The target was the S4 RNA-binding domain of tyrosine--tRNA ligase from Chlamydia muridarum.

Target sequence: KRWLDVVVQLGFCSSKGEARRLIQQRGLYVNQEPLIDEQSVLDGTYLCFDRYILLSQGKKKKQVIDLN

Starting nanobody, numbered sequentially along the chain: EVQLVESGGGLVQPGGSLRLSCAASGFTDRFYIMSWVRQAPGKGLEWIGRIITPWDPDYNPSLKSLVTISRDNSKNTLYLQMNSLRAEDTATYYCAKDRPNGSVYEGSTDNIDYWGQGTTVTVSS

This is the structural model for those sequences.
Amino acid sequence: KRWLDVVVQLGFCSSKGEARRLIQQRGLYVNQEPLIDEQSVLDGTYLCFDRYILLSQGKKKKQVIDLN
Amino acid sequence: EVQLVESGGGLVQPGGSLRLSCAASGFTDRFYIMSWVRQAPGKGLEWIGRIITPWDPDYNPSLKSLVTISRDNSKNTLYLQMNSLRAEDTATYYCAKDRPNGSVYEGSTDNIDYWGQGTTVTVSS
């Protein structure tokens, strides 16, 4: 599942358009690294402690994804 | 049970530095969320910063130049380094543990489950 779809499903972004713009602007961070490719997918390589992923927008907006 | 014990507070002159410690116990998870929070006399709580393991800390923008949060995993200890202290930094400083959840964290104290007892810092001539 693409990251842009994931962040909308989670309510982190309100629309795919918002998510796409955020990725294009290098404003969406996964595990404190900017997401570059709007076609990138969530997979197991992102998991910290086999369970957790950190989403960020700027310094204030953060969400921990718990995949268990 | 989760226990958080702050130490390192005291009297410091303006312009001085101080390092606070938070000894944490009662949980074994490698994943945790912890904050430093302060309360000046007669004021509300002010969130200083947060660490979400294993990621780097984030900070209240108004305090970022004053503080650095770090941890020593071998001692399960969280630190708050404060520099260039001013009289307005006089406060009780708390170590806190946030709930882990899927909610957006925006640098508030609303998600805190456990609080330490606090350590008092007085910045005065």

All structures and binding effects described here were computed, and would need to be confirmed by experiment.

The first candidate carried E106R in the binder's CDR3 loop, and its predicted binding came out weaker than that of the starting design, which served as the reference. E106 had rested against target K60, whereas the arginine variant could not be placed reliably. A positive charge may have been unwelcome beside the target's run of lysines, K59 to K62.

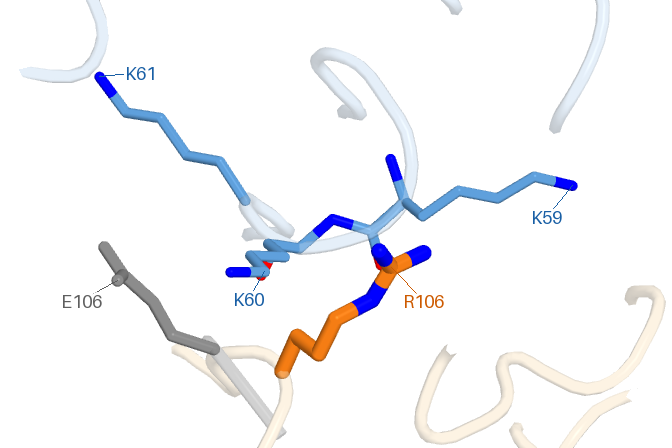
E106R laid onto the earlier pose near target K59, K60 and K61, with the old side chain gray, the new one orange and target residues blue. These views use one predicted model apiece and draw its polar contacts as dashes; only those that persist from model to model count as bonds in the text.

When S103W in CDR3 was modeled, the stability of the complex was essentially unaffected. Serine had only grazed target K62 and Q63, while tryptophan reached G11, F12, K61 and Q63, and binder G102 gained a backbone hydrogen bond with target V64. However, binder I52 lost target V64, and binder W55 lost target Y52 and I53. Gains and losses appeared to cancel, and serine was retained.

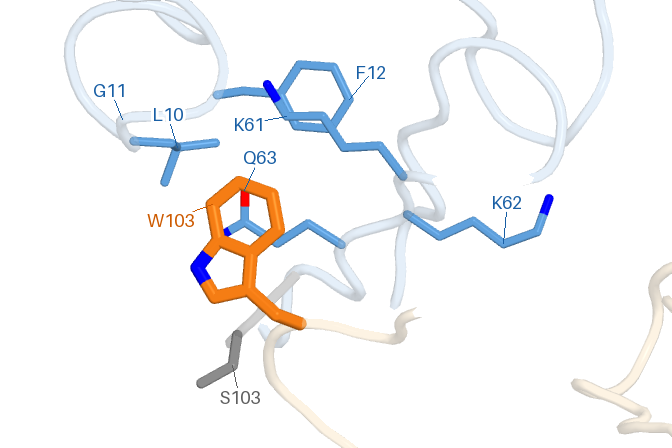
S103W beside target G11, F12, K61 and Q63.

Placed together in the reference, F31R in CDR1 and P54S in CDR2 seemed highly unfavorable to predicted binding. Binder F31 had lain against target F49, Y52 and V64, and binder P54 against target C48 and F49. No dependable arrangement emerged for this candidate. Polar side chains probably suited this hydrophobic surface poorly, although neither substitution could be blamed individually.

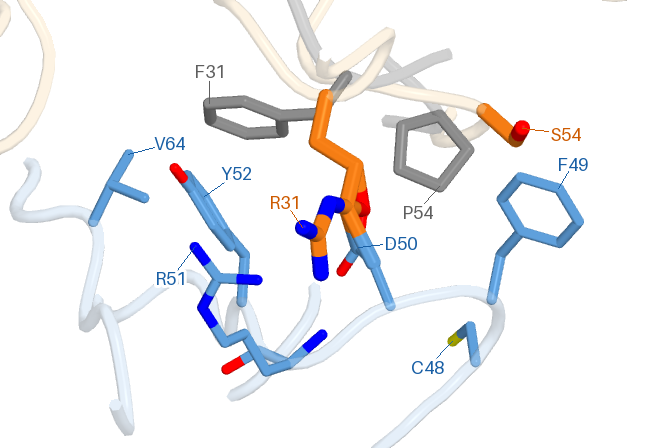
F31R and P54S near target C48, F49, Y52 and V64.

For W55N in CDR2, predicted binding went down sharply. The tryptophan had spread across target N31, Q32, C48, Y52, I53 and L54, and without it the binder's position was uncertain. A small amide presumably could not replace the broad packing surface of an indole ring.

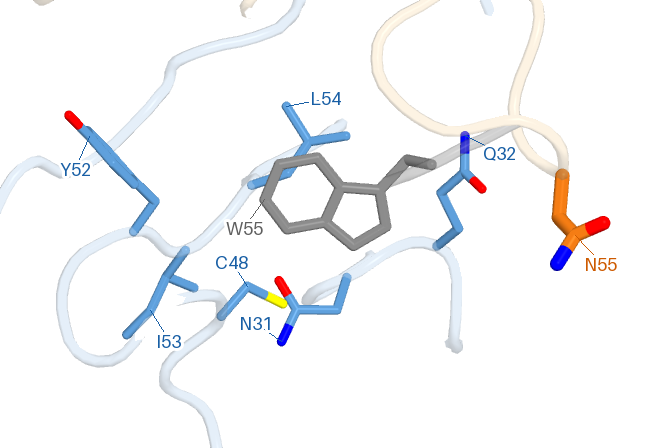
W55N laid onto the earlier pose among target N31, Q32, C48, Y52, I53 and L54.

The next candidate was the CDR1 variant F31L, whose computed binding was on par with that of the reference. Leucine kept the contact with target Y52 but gave up F49 and V64. Hydrogen bonds appeared from binder D29 to target Y52, from binder W55 to target N31, and between the backbones of binder G102 and target V64. These may have offset the lost packing. The reference did not change.

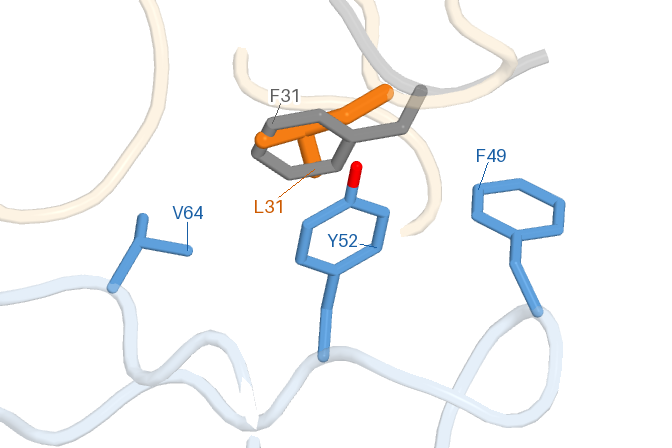
F31L beside target F49, Y52 and V64.

With F31Y in CDR1 and S103V in CDR3, predicted binding came out stronger, and this candidate became the reference. Tyrosine met target F49, Y52 and V64, as phenylalanine had. Valine settled against target K61 and Q63, where serine had made little contact. Binder W55 also gained a hydrogen bond to target N31, while binder I52 parted from target V64. The added packing by valine was a plausible source of the gain, but the paired change did not isolate it.

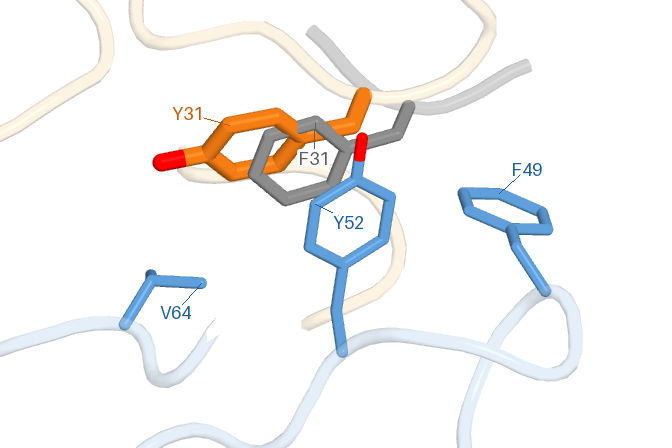
F31Y beside target F49, Y52 and V64.

When V103Y and E106D were modeled together in CDR3, the complex was destabilized. Tyrosine exchanged valine's contact with target K61 for one with F12, and added a hydrogen bond to Q63. Aspartate kept glutamate's backbone hydrogen bond with target K60, shifted its packing from K59 to K60, and formed a salt bridge with K62. The new polar interactions apparently did not repay the cost of the pair, and neither substitution was kept.

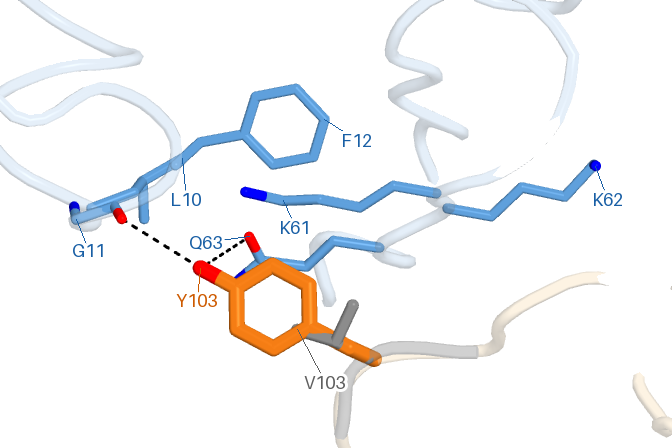
V103Y, from the paired substitution, near target F12, K61 and Q63.

In the predictions, P54L in CDR2 appeared very unfavorable to binding. Proline had sat against target C48 and F49, and the leucine variant had no well-defined placement. Since leucine is also hydrophobic, nonpolar character alone seemed insufficient. The compact proline ring may have fitted the site better, or its restricted backbone may have positioned the neighboring binder W55.

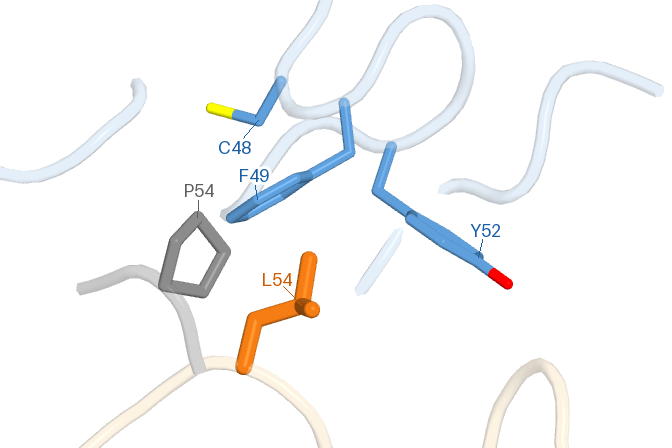
P54L near target C48, F49 and Y52.

For G102Y in CDR3, computed binding went down. Glycine had only brushed target K62 and Q63. Tyrosine lay against target V64 and D66, with a backbone hydrogen bond to V64 and a further hydrogen bond to D66, but binder V103 lost its contact with target K61. The richer contacts did not account for the decline; possibly the loop needed glycine's flexibility to seat the adjacent residue.

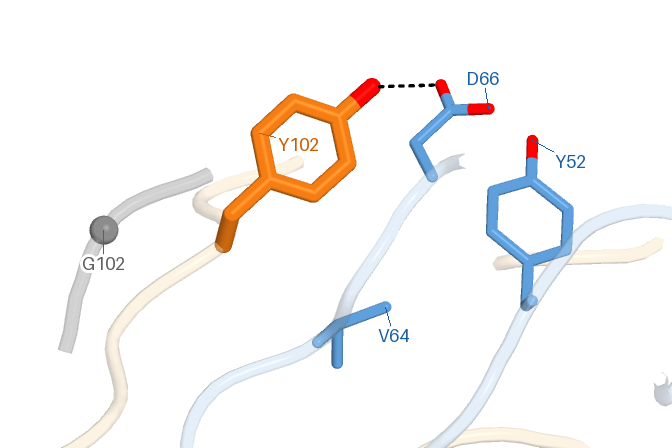
G102Y near target Y52, V64 and D66.

V103Y was then assessed alone, and its predicted binding was weaker than that of the reference. The ring touched target F12 and Q63, and a hydrogen bond formed to the backbone of target G11, but valine's contact with target K61 was again lost. Tyrosine was thus unfavorable even without E106D, which suggested that packing on this lysine was worth more than an added hydrogen bond.

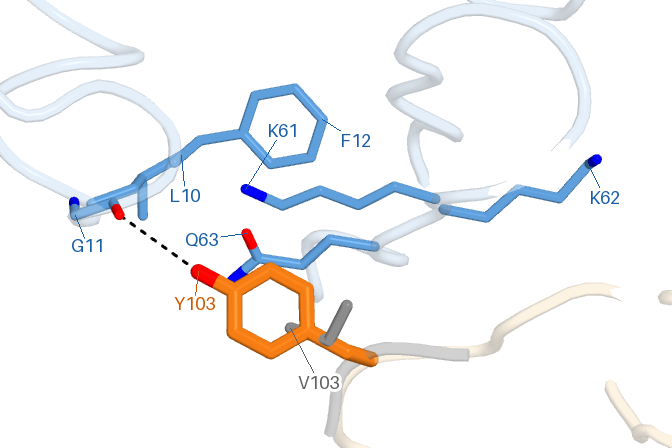
V103Y near target G11, F12, K61 and Q63.

With Y31N in CDR1, modeled binding came out weaker than for the reference. Asparagine still reached target Y52 and V64 but no longer met F49, and a new contact between binder V104 and target K62 did not make up the difference. An amide is costly to strip of water, and it was probably a poor partner for this largely nonpolar patch.

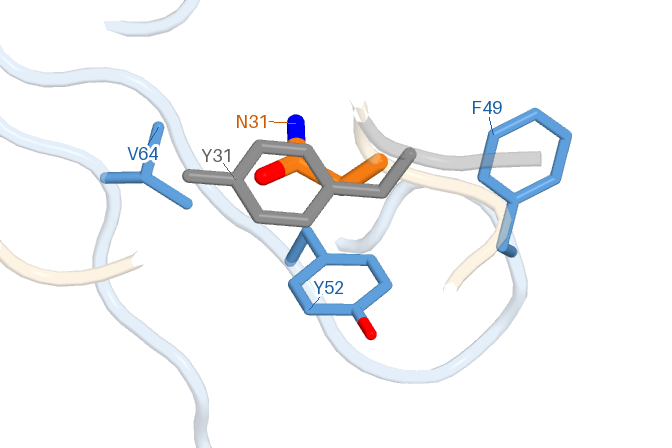
Y31N beside target F49, Y52 and V64.

When Y31V was modeled at the same position, the complex was stabilized, and the candidate became the reference. Although much smaller than tyrosine, valine preserved the contacts with target F49, Y52 and V64. Binder V104 gained a contact with target K62, but that had also happened with asparagine. The likelier explanation was that a compact, branched hydrocarbon fitted the patch well, with no need for an aromatic ring.

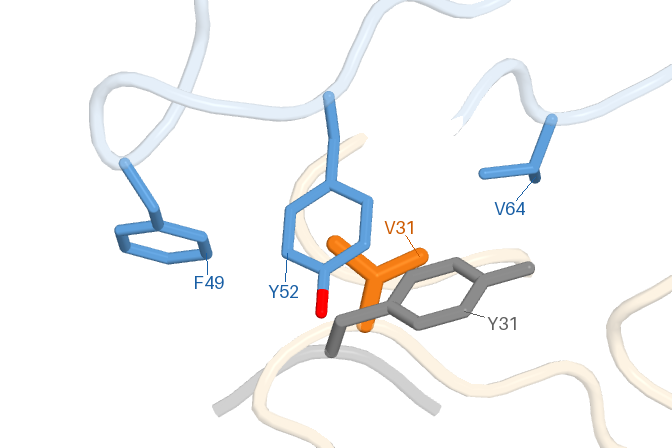
Y31V beside target F49, Y52 and V64.

Placed in this reference, V103I in CDR3 seemed favorable to predicted binding and was carried forward. Isoleucine retained valine's contacts with target K61 and Q63 and extended to F12, although binder V104 lost its packing against target K62. The extra methylene group apparently let the side chain reach F12 without giving up K61, which tyrosine had failed to do, and without the bulk of tryptophan.

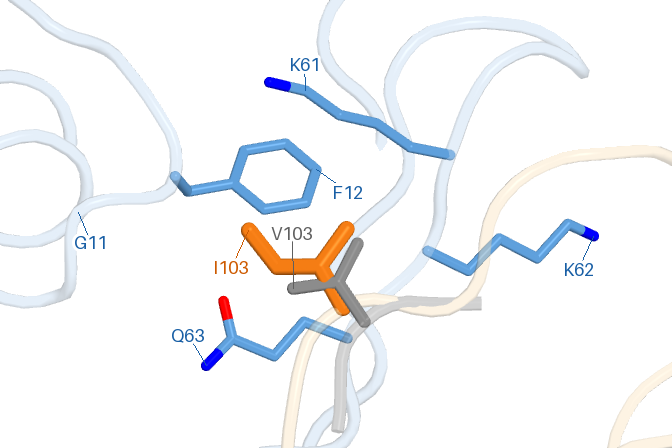
V103I near target F12, K61 and Q63.

For E106Q in CDR3, predicted binding went up, and this candidate became the reference. Glutamine kept the contact with target K59 and the backbone hydrogen bond with K60, but no longer packed against K60. Binder I52 gained target L54, and binder V104 regained target K62. Meanwhile binder P54 lost target C48, and binder D58 lost its salt bridge with target K62. These mixed changes gave no clear explanation, but a negative charge at position 106 was evidently unnecessary, even beside lysines.

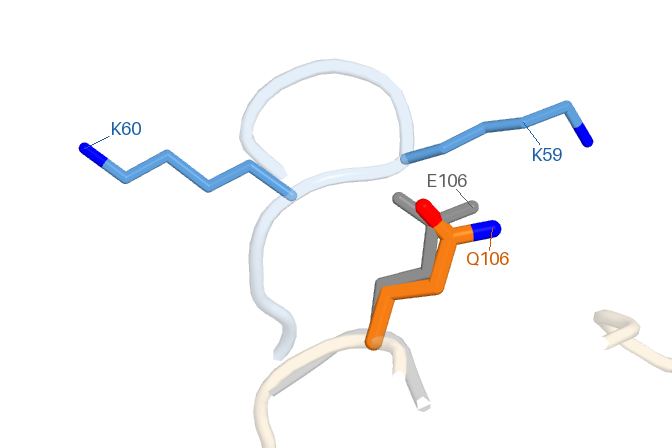
E106Q beside target K59 and K60.

The CDR2 substitution W55N was assessed again in this background, and computed binding was far weaker than that of the reference. Tryptophan had covered target N31, Q32, C48, I53 and L54, whereas asparagine made no lasting contact. Binder D58 and Q106 both lost their hold on target K59. A new salt bridge from binder D56 to target K62 and packing of binder Q106 against target K60 did not compensate, so the interface still seemed to depend on the indole.

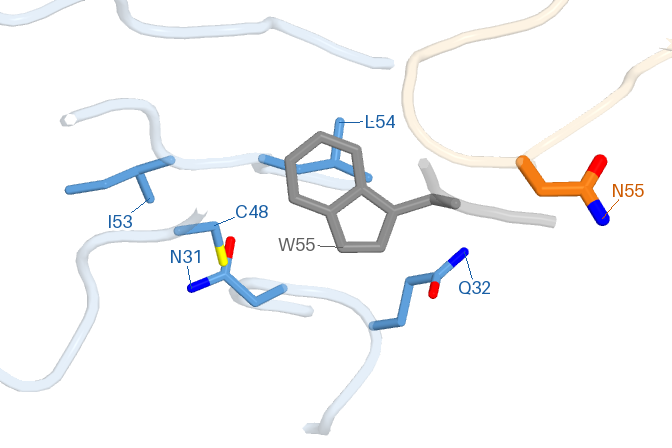
W55N among target N31, Q32, C48, I53 and L54.

With V31A in CDR1, predicted binding came out far weaker than for the reference. Alanine touched only target Y52, losing the contacts that valine had made with F49 and V64. This suggested a lower limit on size at the position, with a lone methyl group too short to span the patch.

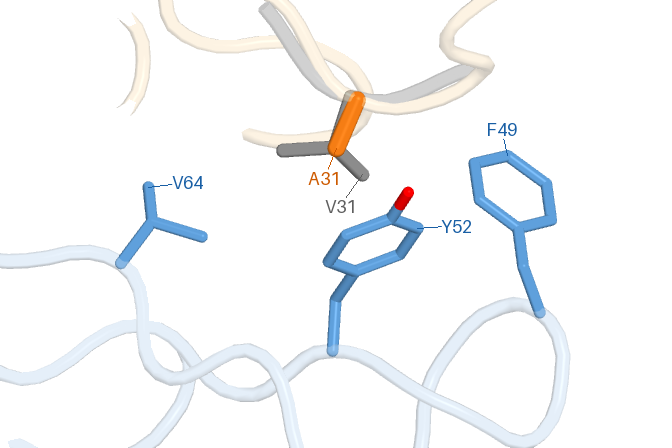
V31A beside target F49, Y52 and V64.

When V31Y in CDR1 and I52M in CDR2 were modeled together, the complex was greatly destabilized. Tyrosine kept target Y52 but lost F49 and V64, while methionine kept target K62 and traded L54 for V64. Binder R30 lost target F49, and binder D58 and Q106 lost target K59, despite new interactions at binder W55 and N101. Tyrosine had covered the whole patch in an earlier background, so its fit seemed to depend on its surroundings, but the two substitutions' effects could not be separated.

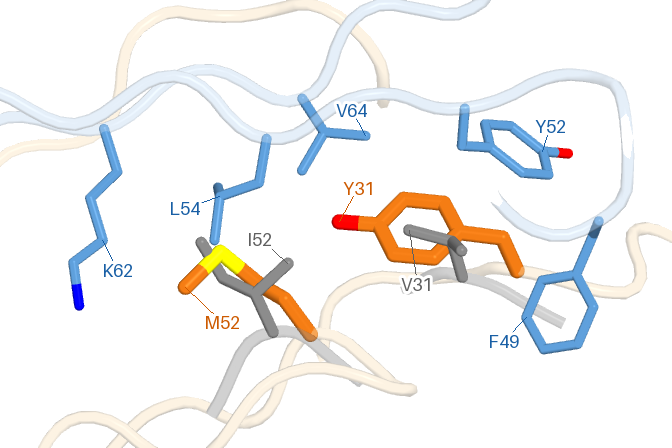
V31Y and I52M near target F49, Y52, L54, K62 and V64.

In the model, W55Y in CDR2 appeared strongly unfavorable to binding. Tyrosine maintained contact with target Q32 and L54 but fell short of N31, C48 and I53. Aromatic character alone was therefore not enough, and the site probably required the area and shape of tryptophan's fused rings.

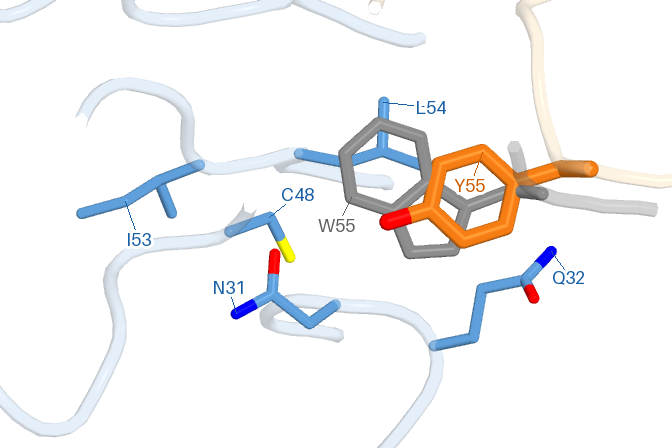
W55Y among target N31, Q32, C48, I53 and L54.

For D29P in CDR1 combined with Y105R in CDR3, predicted binding fell steeply. Binder D29 had made only glancing contact with target Y52, and binder Y105 had leaned on target K61. The candidate could not be positioned with any certainty. Arginine may have been repelled by the lysine, or proline may have distorted CDR1, but neither was tested alone.

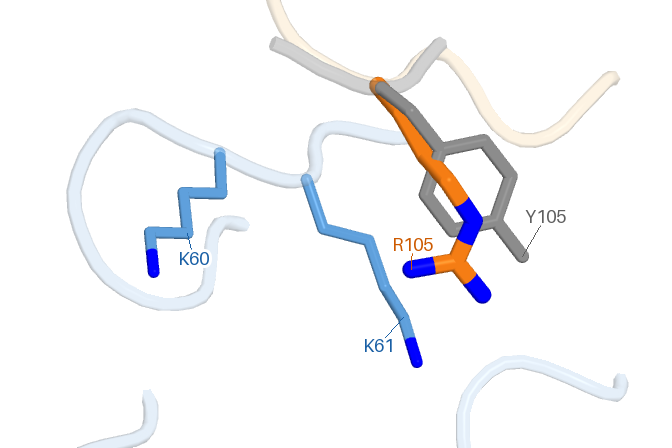
Y105R beside target K60 and K61.

The best design overall was the reference established by E106Q. It differed from the start by F31V, S103I and E106Q, and it was predicted to bind far more strongly, through a confidently modeled interface.

Final sequence: EVQLVESGGGLVQPGGSLRLSCAASGFTDRVYIMSWVRQAPGKGLEWIGRIITPWDPDYNPSLKSLVTISRDNSKNTLYLQMNSLRAEDTATYYCAKDRPNGIVYQGSTDNIDYWGQGTTVTVSS

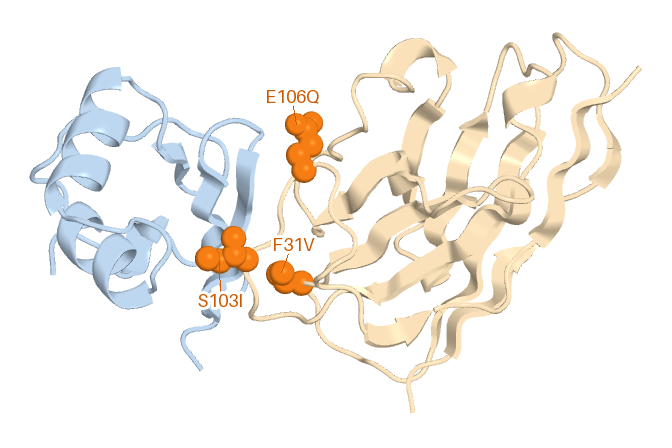
The final complex, with the target pale blue, the binder pale orange and the side chains that differ from the start as orange spheres.

Taken together, the predictions favored a binder that covered the target's nonpolar surfaces with side chains of closely matched size. In CDR2 this meant tryptophan at position 55, spanning target N31, Q32, C48, I53 and L54, and proline at 54, against target F49. In CDR1, position 31 did best with valine, compact yet large enough to meet target F49, Y52 and V64. In CDR3, the predictions favored glycine at 102, isoleucine at 103 against target F12, K61 and Q63, and neutral glutamine at 106. The target's lysine-rich stretch was held by backbone hydrogen bonds from binder V104 and Q106, packing from binder Y105, and a salt bridge from binder D58.

The changes to avoid in the binder were smaller side chains at 55, leucine at 54, very small or polar residues such as alanine and asparagine at 31, tyrosine at 102 or 103, and arginine facing the target's lysines. Added hydrogen bonds and salt bridges generally brought no predicted gain when they came at the expense of well-fitted packing.